Substitutions in an antibody against exodeoxyribonuclease 7 small subunit

The target is exodeoxyribonuclease 7 small subunit from a Chloroflexota bacterium: MSEALTFEDALAQLEKIVERLQQSDVPLEEAVALYKRGTELARHSETLLSNAELQVQQLTSAVQETFAQYSIAETEEDEAD

The starting antibody Fv, numbered sequentially along each chain, is: VH: QVQLQESGPGLVAPSQSLSITCTVSGFSLTDYAVNWVRQPPGKGLEWLGMIDYDGDTYYNSALKSRLSISKDNSKSQVFLKMNSLHTDDTARYYCARLNDSFLDYWGQGTTVTVSS VL: DIVLTQSPASLSASVGETVTITCRASGNNPIYTAWYQQKQGKSPQLLVYYVSLLADGVPSRFSGSGSGTQYSLKINSLQPDDFGSYYCQHYYDDIITFGGGTKLEIK

The predicted pose of the binder on its target:
């Protein structure tokens, strides 16, 4: 099991597993094993996404502090999403 | 575009050492393990070992005493060394990328002949 | 160590036939089986992973299945491009094992 699997590969594999599980005639042993692997891939994807979100929050905070340092307050009339 | 390419010596004498380089592109060695697989002429595939994203190595137990795998992440290169060559080590040597539990991309292979 | 016993070692078949190649593992690892195709003079190519999932670009006439320690690759309606060698593979505890291979030849 690769700990370094990229988010894109993990998501692609998860999508394929879901497609297989939605088919008729999946043997129970295979379905259980695919379900277990699918939950592992989902957790891995969530971890990668959570780490990316943290990095974005840290960058956003640094940018906001920089702008406050240089008094750029007049440029933020509307808080865009 | 994921690519792997092996480069090796071609002909090597018995009892000498084999060194093969796998140069990769389209992915980082910090994201994927790379495996070495060989195929003697007219025979099947034999796994030799791998180096994972952290640099940990795993080897075929029958060959472990003669094998060493290393890498240089910054050069995108993986290295195979095999000592004490025998004529039975004549084979095509492949490197291949591990995606979780399967080898999704393979190099073209390089032929190594061990002969006097 | 897992041993993979693949059968048959060689197989002759005609275009349009359906063939099945089997692989038996000495230990149980229910989802970490893959299949590879190797055409003459070429590198192996992934066909199937996780027992039954087709790699991208692989035609639906290929199918994988397995239960317990027995795994199969089925090829429906053989095409001329399907002739070559086929290998099963297991992954367990950072070790890869290949089956002995099956050479599929045109009759």
């Amino acid at each position: 099991m690769s700990e370094a699997l990229t988010f894109e590969d993990a998501l692609a594999q998860l999508e394929k597993i879901v497609e297989r599980l939605q088919q008729s005639d999946v043997p129970l042993e295979e379905a259980v094993a695919l379900y277990k692997r699918g939950t592992e891939l989902a957790r891995h994807s969530e971890t990668l996404l959570s780490n990316a979100e943290l990095q974005v929050q840290q960058l956003t905070s640094a940018v906001q502090e920089t702008f406050a340092q240089y008094s750029i307050a007049e440029t933020e009339e509307d808080e865009a999403d | 575009q994921v690519q792997l390419q092996e480069s090796g010596p071609g002909l090597v004498a018995p009892s000498q050492s084999l060194s093969i380089t796998c140069t990769v592109s389209g992915f980082s060695l910090t994201d994927y393990a790379v495996n070495w697989v060989r195929q003697p002429p007219g025979k099947g595939l034999e796994w030799l070992g791998m180096i994972d994203y952290d640099g940990d190595t795993y080897y075929n137990s029958a060959l472990k005493s003669r094998l060493s795998i290393s890498k240089d992440n910054s050069k995108s290169q993986v290295f195979l060394k095999m000592n004490s060559l025998h004529t039975d080590d004549t084979a095509r040597y492949y490197c291949a990328r591990l995606n979780d539990s399967f080898l999704d991309y393979w190099g073209q292979g390089t032929t190594v002949t061990v002969s006097s | 160590d897992i041993v993979l016993t693949q059968s048959p070692a060689s197989l002759s078949a005609s275009v349009g036939e359906t063939v099945t190649i089997t692989c038996r593992a000495s230990g149980n690892n229910p989802i970490y089986t893959a299949w590879y195709q190797q055409k003459q003079g070429k590198s192996p190519q992934l066909l199937v992973y996780y027992v039954s999932l087709l790699a991208d670009g692989v035609p639906s006439r290929f199918s994988g299945s397995g239960s317990g320690t027995q795994y199969s690759l089925k090829i429906n309606s053989l095409q001329p491009d399907d002739f070559g060698s086929y290998y099963c593979q297991h992954y367990y505890d950072d070790i890869i094992t290949f089956g002995g291979g099956t050479k599929l030849e045109i009759k």

However plausible they look, all structures and binding effects here are computed, not measured.

The first candidate carries heavy-chain p.Asn99Asp and p.Phe102Asp with light-chain p.Ser52Tyr, and is predicted to bind far less well than the parent sequence, the best design so far. In the parent, heavy-chain Asn99 hydrogen-bonds to target Gln13, Phe102 rests against that same residue, and light-chain Ser52 hydrogen-bonds to target Arg20 and Glu30. The candidate cannot be placed reliably on the target, and blame cannot be divided among its substitutions.

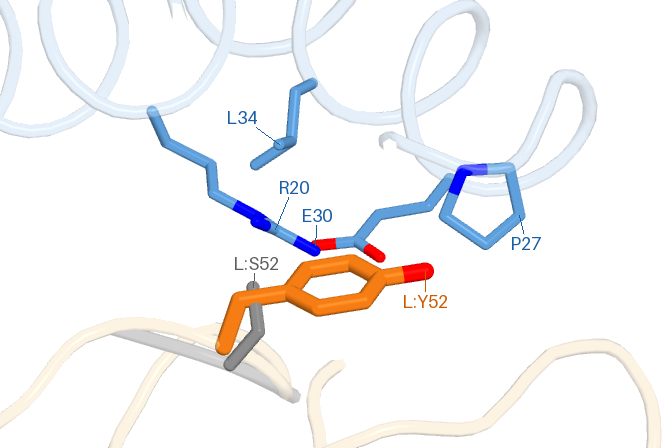
Light-chain p.Ser52Tyr is overlaid on the parent's pose near target Arg20, Glu30 and Leu34, with the old side chain gray, the new one orange and the target blue. Each close-up shows one of several predicted models, with close polar atoms joined by dashes; the text goes by what most predictions agree on, which may be fewer bonds.

Put simply, heavy-chain p.Tyr32Leu with light-chain p.Pro30Lys and p.Tyr32Asn makes the antibody stick less tightly in the prediction. Heavy-chain Tyr32 hydrogen-bonds to target Thr6 and Asp9, which a leucine side chain cannot do. Light-chain Pro30 lies against target Ala33, while light-chain Tyr32 only grazes Arg37 and Glu40. The lost polar group may matter, but no dependable pose emerges to check this.

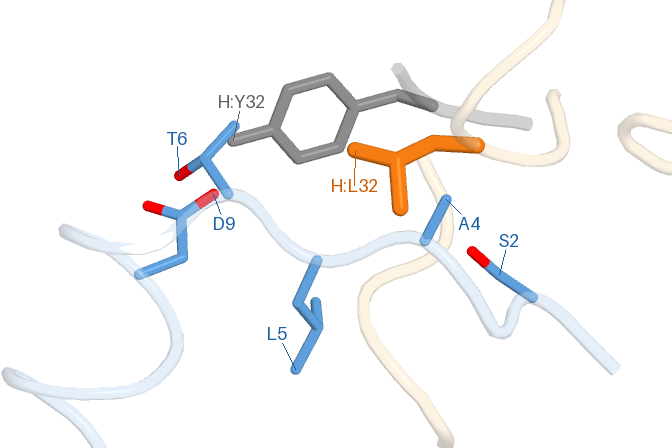
Heavy-chain p.Tyr32Leu is shown near target Leu5, Thr6 and Asp9.

Light-chain p.Ile31Tyr, p.Ser52Asn and p.Asp56Gln render the antibody far less potent at binding, as modelled. They alter the Ile31 contact with target Ala33 and Arg37, the Ser52 hydrogen bonds, and the Asp56 salt bridge to target Lys16. Neutral glutamine cannot keep that charge pairing, though the new contacts are too uncertain to identify a cause.

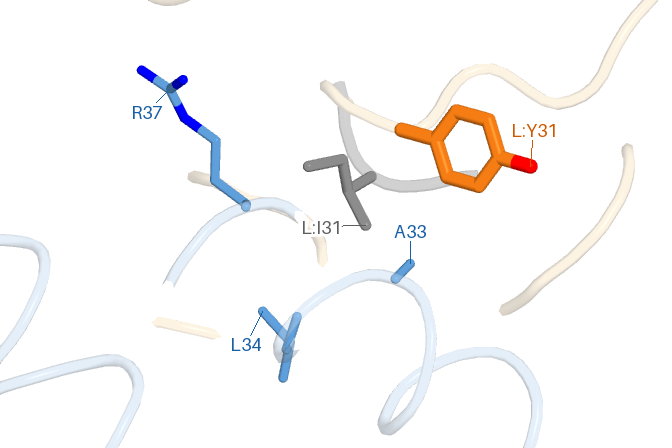
Light-chain p.Ile31Tyr is overlaid on the parent's pose near target Ala33, Leu34 and Arg37.

Evaluated alone, light-chain p.Ile31Leu is predicted to bind more weakly than the parent sequence. Ile31, in CDR-L1, nestles against target Ala33 and Arg37, whereas the leucine candidate finds no convincing pose. Both side chains are hydrophobic and equal in size but branch at different points, so this site probably selects for shape.

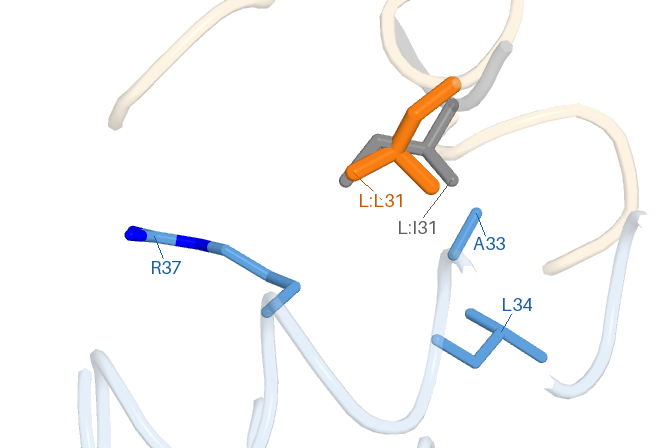
Light-chain p.Ile31Leu is shown near target Ala33, Leu34 and Arg37.

Comparing heavy-chain p.Arg97Tyr and p.Phe102Leu plus light-chain p.Asp56Ser with the parent sequence, the predicted binding advantage goes to the parent. Heavy-chain Arg97 only brushes target Asp9, but the other substitutions remove the ring beside target Gln13 and the charge facing Lys16. Either loss could contribute, and the candidate's placement is unresolved.

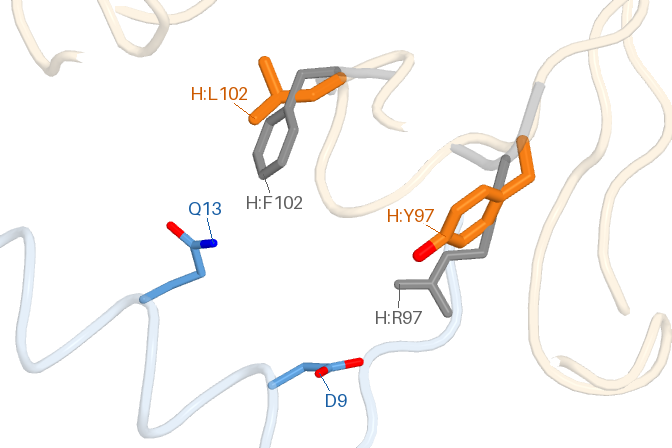
Heavy-chain p.Phe102Leu and p.Arg97Tyr are shown near target Asp9 and Gln13.

Next is the antibody carrying only light-chain p.Ser52Tyr, which is predicted to outperform the parent sequence. This CDR-L2 position trades hydrogen bonds to target Arg20 and Glu30 for packing against Glu30, Ala33 and Leu34. Nearby, light-chain Tyr32 gains a hydrogen bond to target Arg37 and Leu53 reaches Leu34, while light-chain Gly68 loses its backbone bond to Glu29. Heavy-chain Tyr32 also settles against target Asp9.

Covering nonpolar helix surface with a ring is probably worth more here than serine's hydrogen bonds, which compete with water. The result also suggests that the heavy-chain aspartates were the first candidate's problem. This candidate becomes the parent sequence.

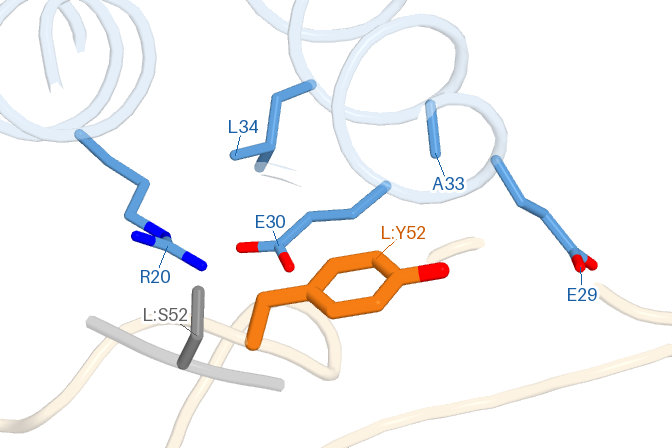
Light-chain p.Ser52Tyr is shown near target Arg20, Glu30, Ala33 and Leu34.

In short, heavy-chain p.Asp31Ala with light-chain p.Tyr50His and p.Leu53Phe is expected to make the antibody stick far less tightly. Heavy-chain Asp31 has little contact with target Ala4 and Thr6. The light-chain positions are more engaged: Tyr50 lies against target Gln13 and Arg37, hydrogen-bonding to the latter, and Leu53 contacts Ile17, Arg20 and Leu34. A shorter ring at 50 or a bulkier one at 53 could spoil the fit, but there is no trustworthy pose to inspect.

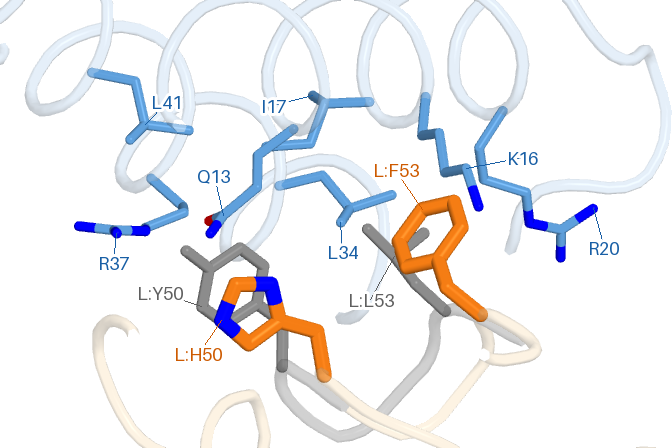
Light-chain p.Leu53Phe and p.Tyr50His are shown near target Gln13, Ile17, Arg20, Leu34 and Arg37.

Heavy-chain p.Tyr53His and light-chain p.Leu53Ile render the antibody more potent at binding in the prediction. In CDR-H2, histidine gives up tyrosine's hydrogen bond to target Glu3 but lies against both Glu3 and Ala4. Light-chain Ile53 keeps leucine's contacts with target Ile17, Arg20 and Leu34 and adds Lys16. It may fit these hydrophobic residues and the carbon stems of the basic ones more snugly, although neither substitution can claim the gain alone. Both enter the parent sequence.

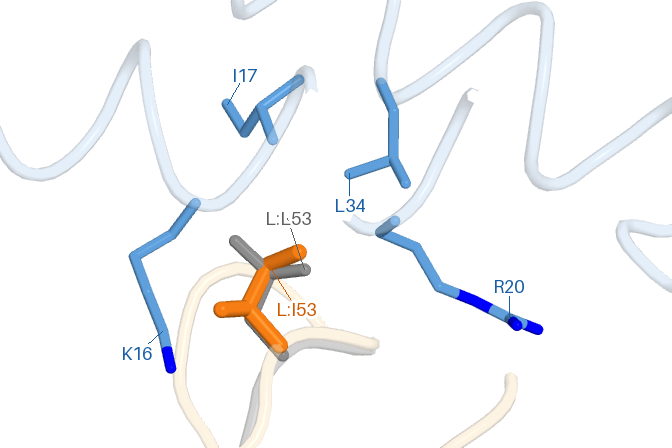
Light-chain p.Leu53Ile is shown near target Lys16, Ile17, Arg20 and Leu34.

Evaluated by itself, light-chain p.Ile53Phe is predicted to bind far more weakly than the parent sequence. Isoleucine's fit among target Lys16, Ile17, Arg20 and Leu34 gives way to an uncertain placement. Since leucine and isoleucine both sit here and both phenylalanine candidates fare badly, the space is probably too tight for a rigid ring.

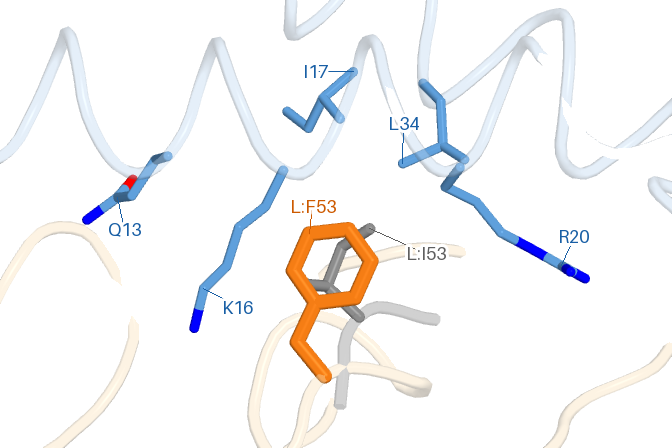
Light-chain p.Ile53Phe is shown near target Lys16, Ile17, Arg20 and Leu34.

With light-chain p.Pro30Ser, p.Val51Ile and p.Tyr91Ile set against the parent sequence, the predicted advantage goes to the candidate. None of these positions touches the target consistently in either design, so contacts do not explain the gain. An effect on loop shape is possible. All three are carried forward.

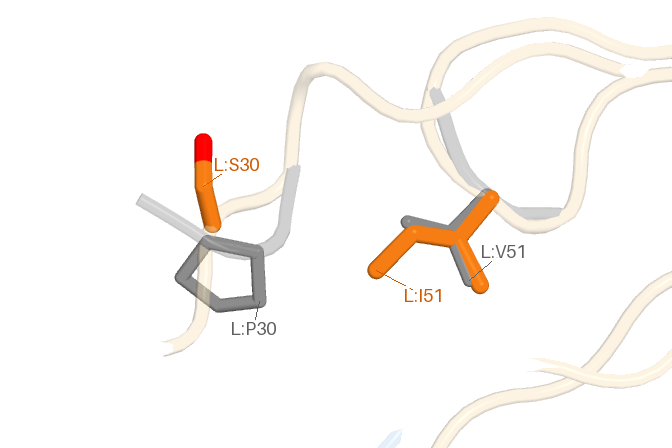
Light-chain p.Pro30Ser and p.Val51Ile are shown with no target residue close enough to draw.

Here the antibody carries light-chain p.Ile31Glu, p.Tyr32Glu and p.Asp56Ala, and is predicted to fall far short of the parent sequence. Light-chain Glu32 forms a salt bridge to target Arg37, replacing tyrosine's packing and hydrogen bond. However, Glu31 loses hold of target Ala33 and Arg37, and Ala56 lets go of Lys16. Light-chain Tyr50 and Leu54 also lose hydrogen bonds to target Arg37 and Lys16, respectively. The new charge pair and scattered gains elsewhere apparently cannot repay these losses.

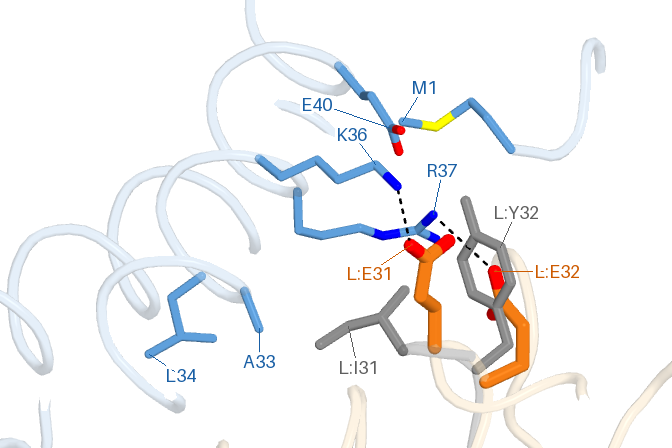
Light-chain p.Tyr32Glu and p.Ile31Glu are shown near target Ala33, Lys36, Arg37 and Glu40.

Put simply, light-chain p.Tyr49Trp and p.Leu54Ile loosen the antibody's predicted grip. The larger framework ring at 49 keeps its contact with target Gln13 and adds Lys16, but position 54 loses its backbone hydrogen bond to Lys16. Either substitution might shift the loop enough to break that bond, so added contact need not mean a better fit.

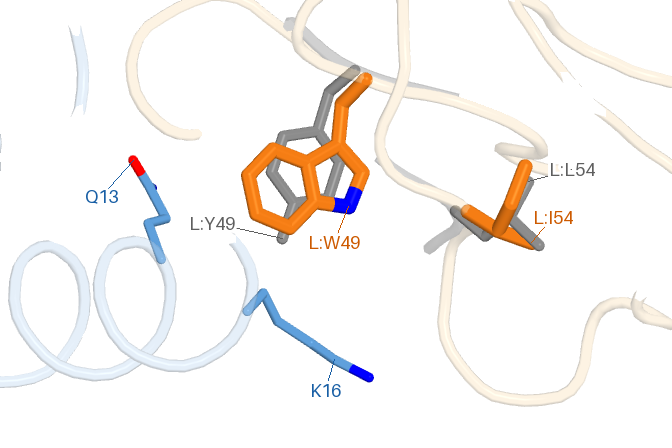
Light-chain p.Tyr49Trp and p.Leu54Ile are shown near target Gln13 and Lys16.

Light-chain p.Tyr52Val and p.Ile53Leu render the antibody far less potent at binding, as computed. They remove the ring covering target Glu30 and Leu34 and reshape its neighbor, leaving no reliable pose. Leucine served at 53 in earlier parents, which makes valine the likelier culprit, though it is not tested alone.

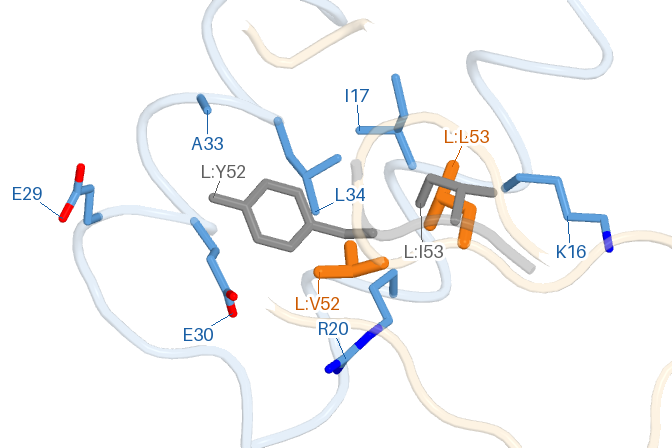
Light-chain p.Ile53Leu and p.Tyr52Val are shown near target Ile17, Arg20, Glu30 and Leu34.

Evaluated together, light-chain p.Tyr32Glu, p.Ile53Leu and p.Asp56Asn are predicted to bind far more weakly than the parent sequence. The ring beside target Arg37 goes, the side chain against Ile17 and Leu34 changes shape, and asparagine lacks the charge that pairs with Lys16. With the pose unsettled, their separate effects are unknown.

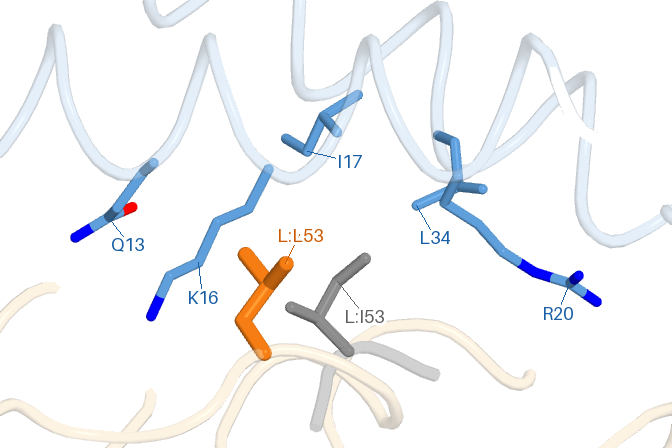
Light-chain p.Ile53Leu is shown near target Lys16, Ile17, Arg20 and Leu34.

Between light-chain p.Tyr32Phe and the parent sequence, the predicted advantage lies with the parent by a wide margin. Tyrosine both rests against target Arg37 and hydrogen-bonds to it. Phenylalanine lacks only the hydroxyl, yet yields no credible pose, suggesting that the ring needs this polar anchor.

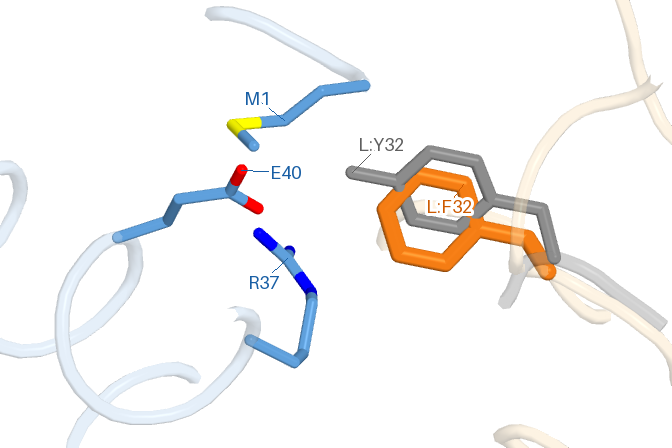
Light-chain p.Tyr32Phe is overlaid on the parent's pose near target Met1, Arg37 and Glu40.

The best design overall combines heavy-chain p.Tyr53His with light-chain p.Pro30Ser, p.Val51Ile, p.Ser52Tyr, p.Leu53Ile and p.Tyr91Ile. It is predicted to bind far better than the starting antibody, with moderate confidence in its interface.

Its sequence is: VH: QVQLQESGPGLVAPSQSLSITCTVSGFSLTDYAVNWVRQPPGKGLEWLGMIDHDGDTYYNSALKSRLSISKDNSKSQVFLKMNSLHTDDTARYYCARLNDSFLDYWGQGTTVTVSS VL: DIVLTQSPASLSASVGETVTITCRASGNNSIYTAWYQQKQGKSPQLLVYYIYILADGVPSRFSGSGSGTQYSLKINSLQPDDFGSYYCQHIYDDIITFGGGTKLEIK

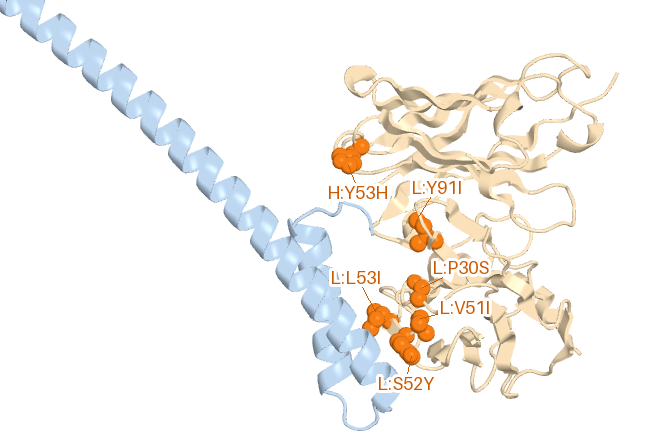
The final complex shows the target in pale blue, the antibody in pale orange and the side chains that differ from the start as orange spheres.

Against this target, the predictions favor closely fitted nonpolar contacts bordered by polar anchors. On the light chain, that means tyrosine at 52 over target Glu30 and Leu34, a compact aliphatic residue at 53 against Ile17 and Leu34, and isoleucine at 31 against Ala33 and Arg37. Target Arg37 is also held by hydrogen bonds from light-chain Tyr32 and Tyr50 and a salt bridge from heavy-chain Asp100. Target Lys16 pairs with light-chain Asp56 and the backbone of Leu54.

On the heavy chain, Asn99 and Phe102 meet target Gln13, while Tyr32 and His53 cover the target's N-terminal stretch. The clearest substitutions to avoid are light-chain leucine at 31 and phenylalanine at 32 or 53. Neutralizing light-chain Asp56 or replacing contacting hydrophobic and aromatic residues with acids also looks unfavorable, although that evidence comes only from combined substitutions.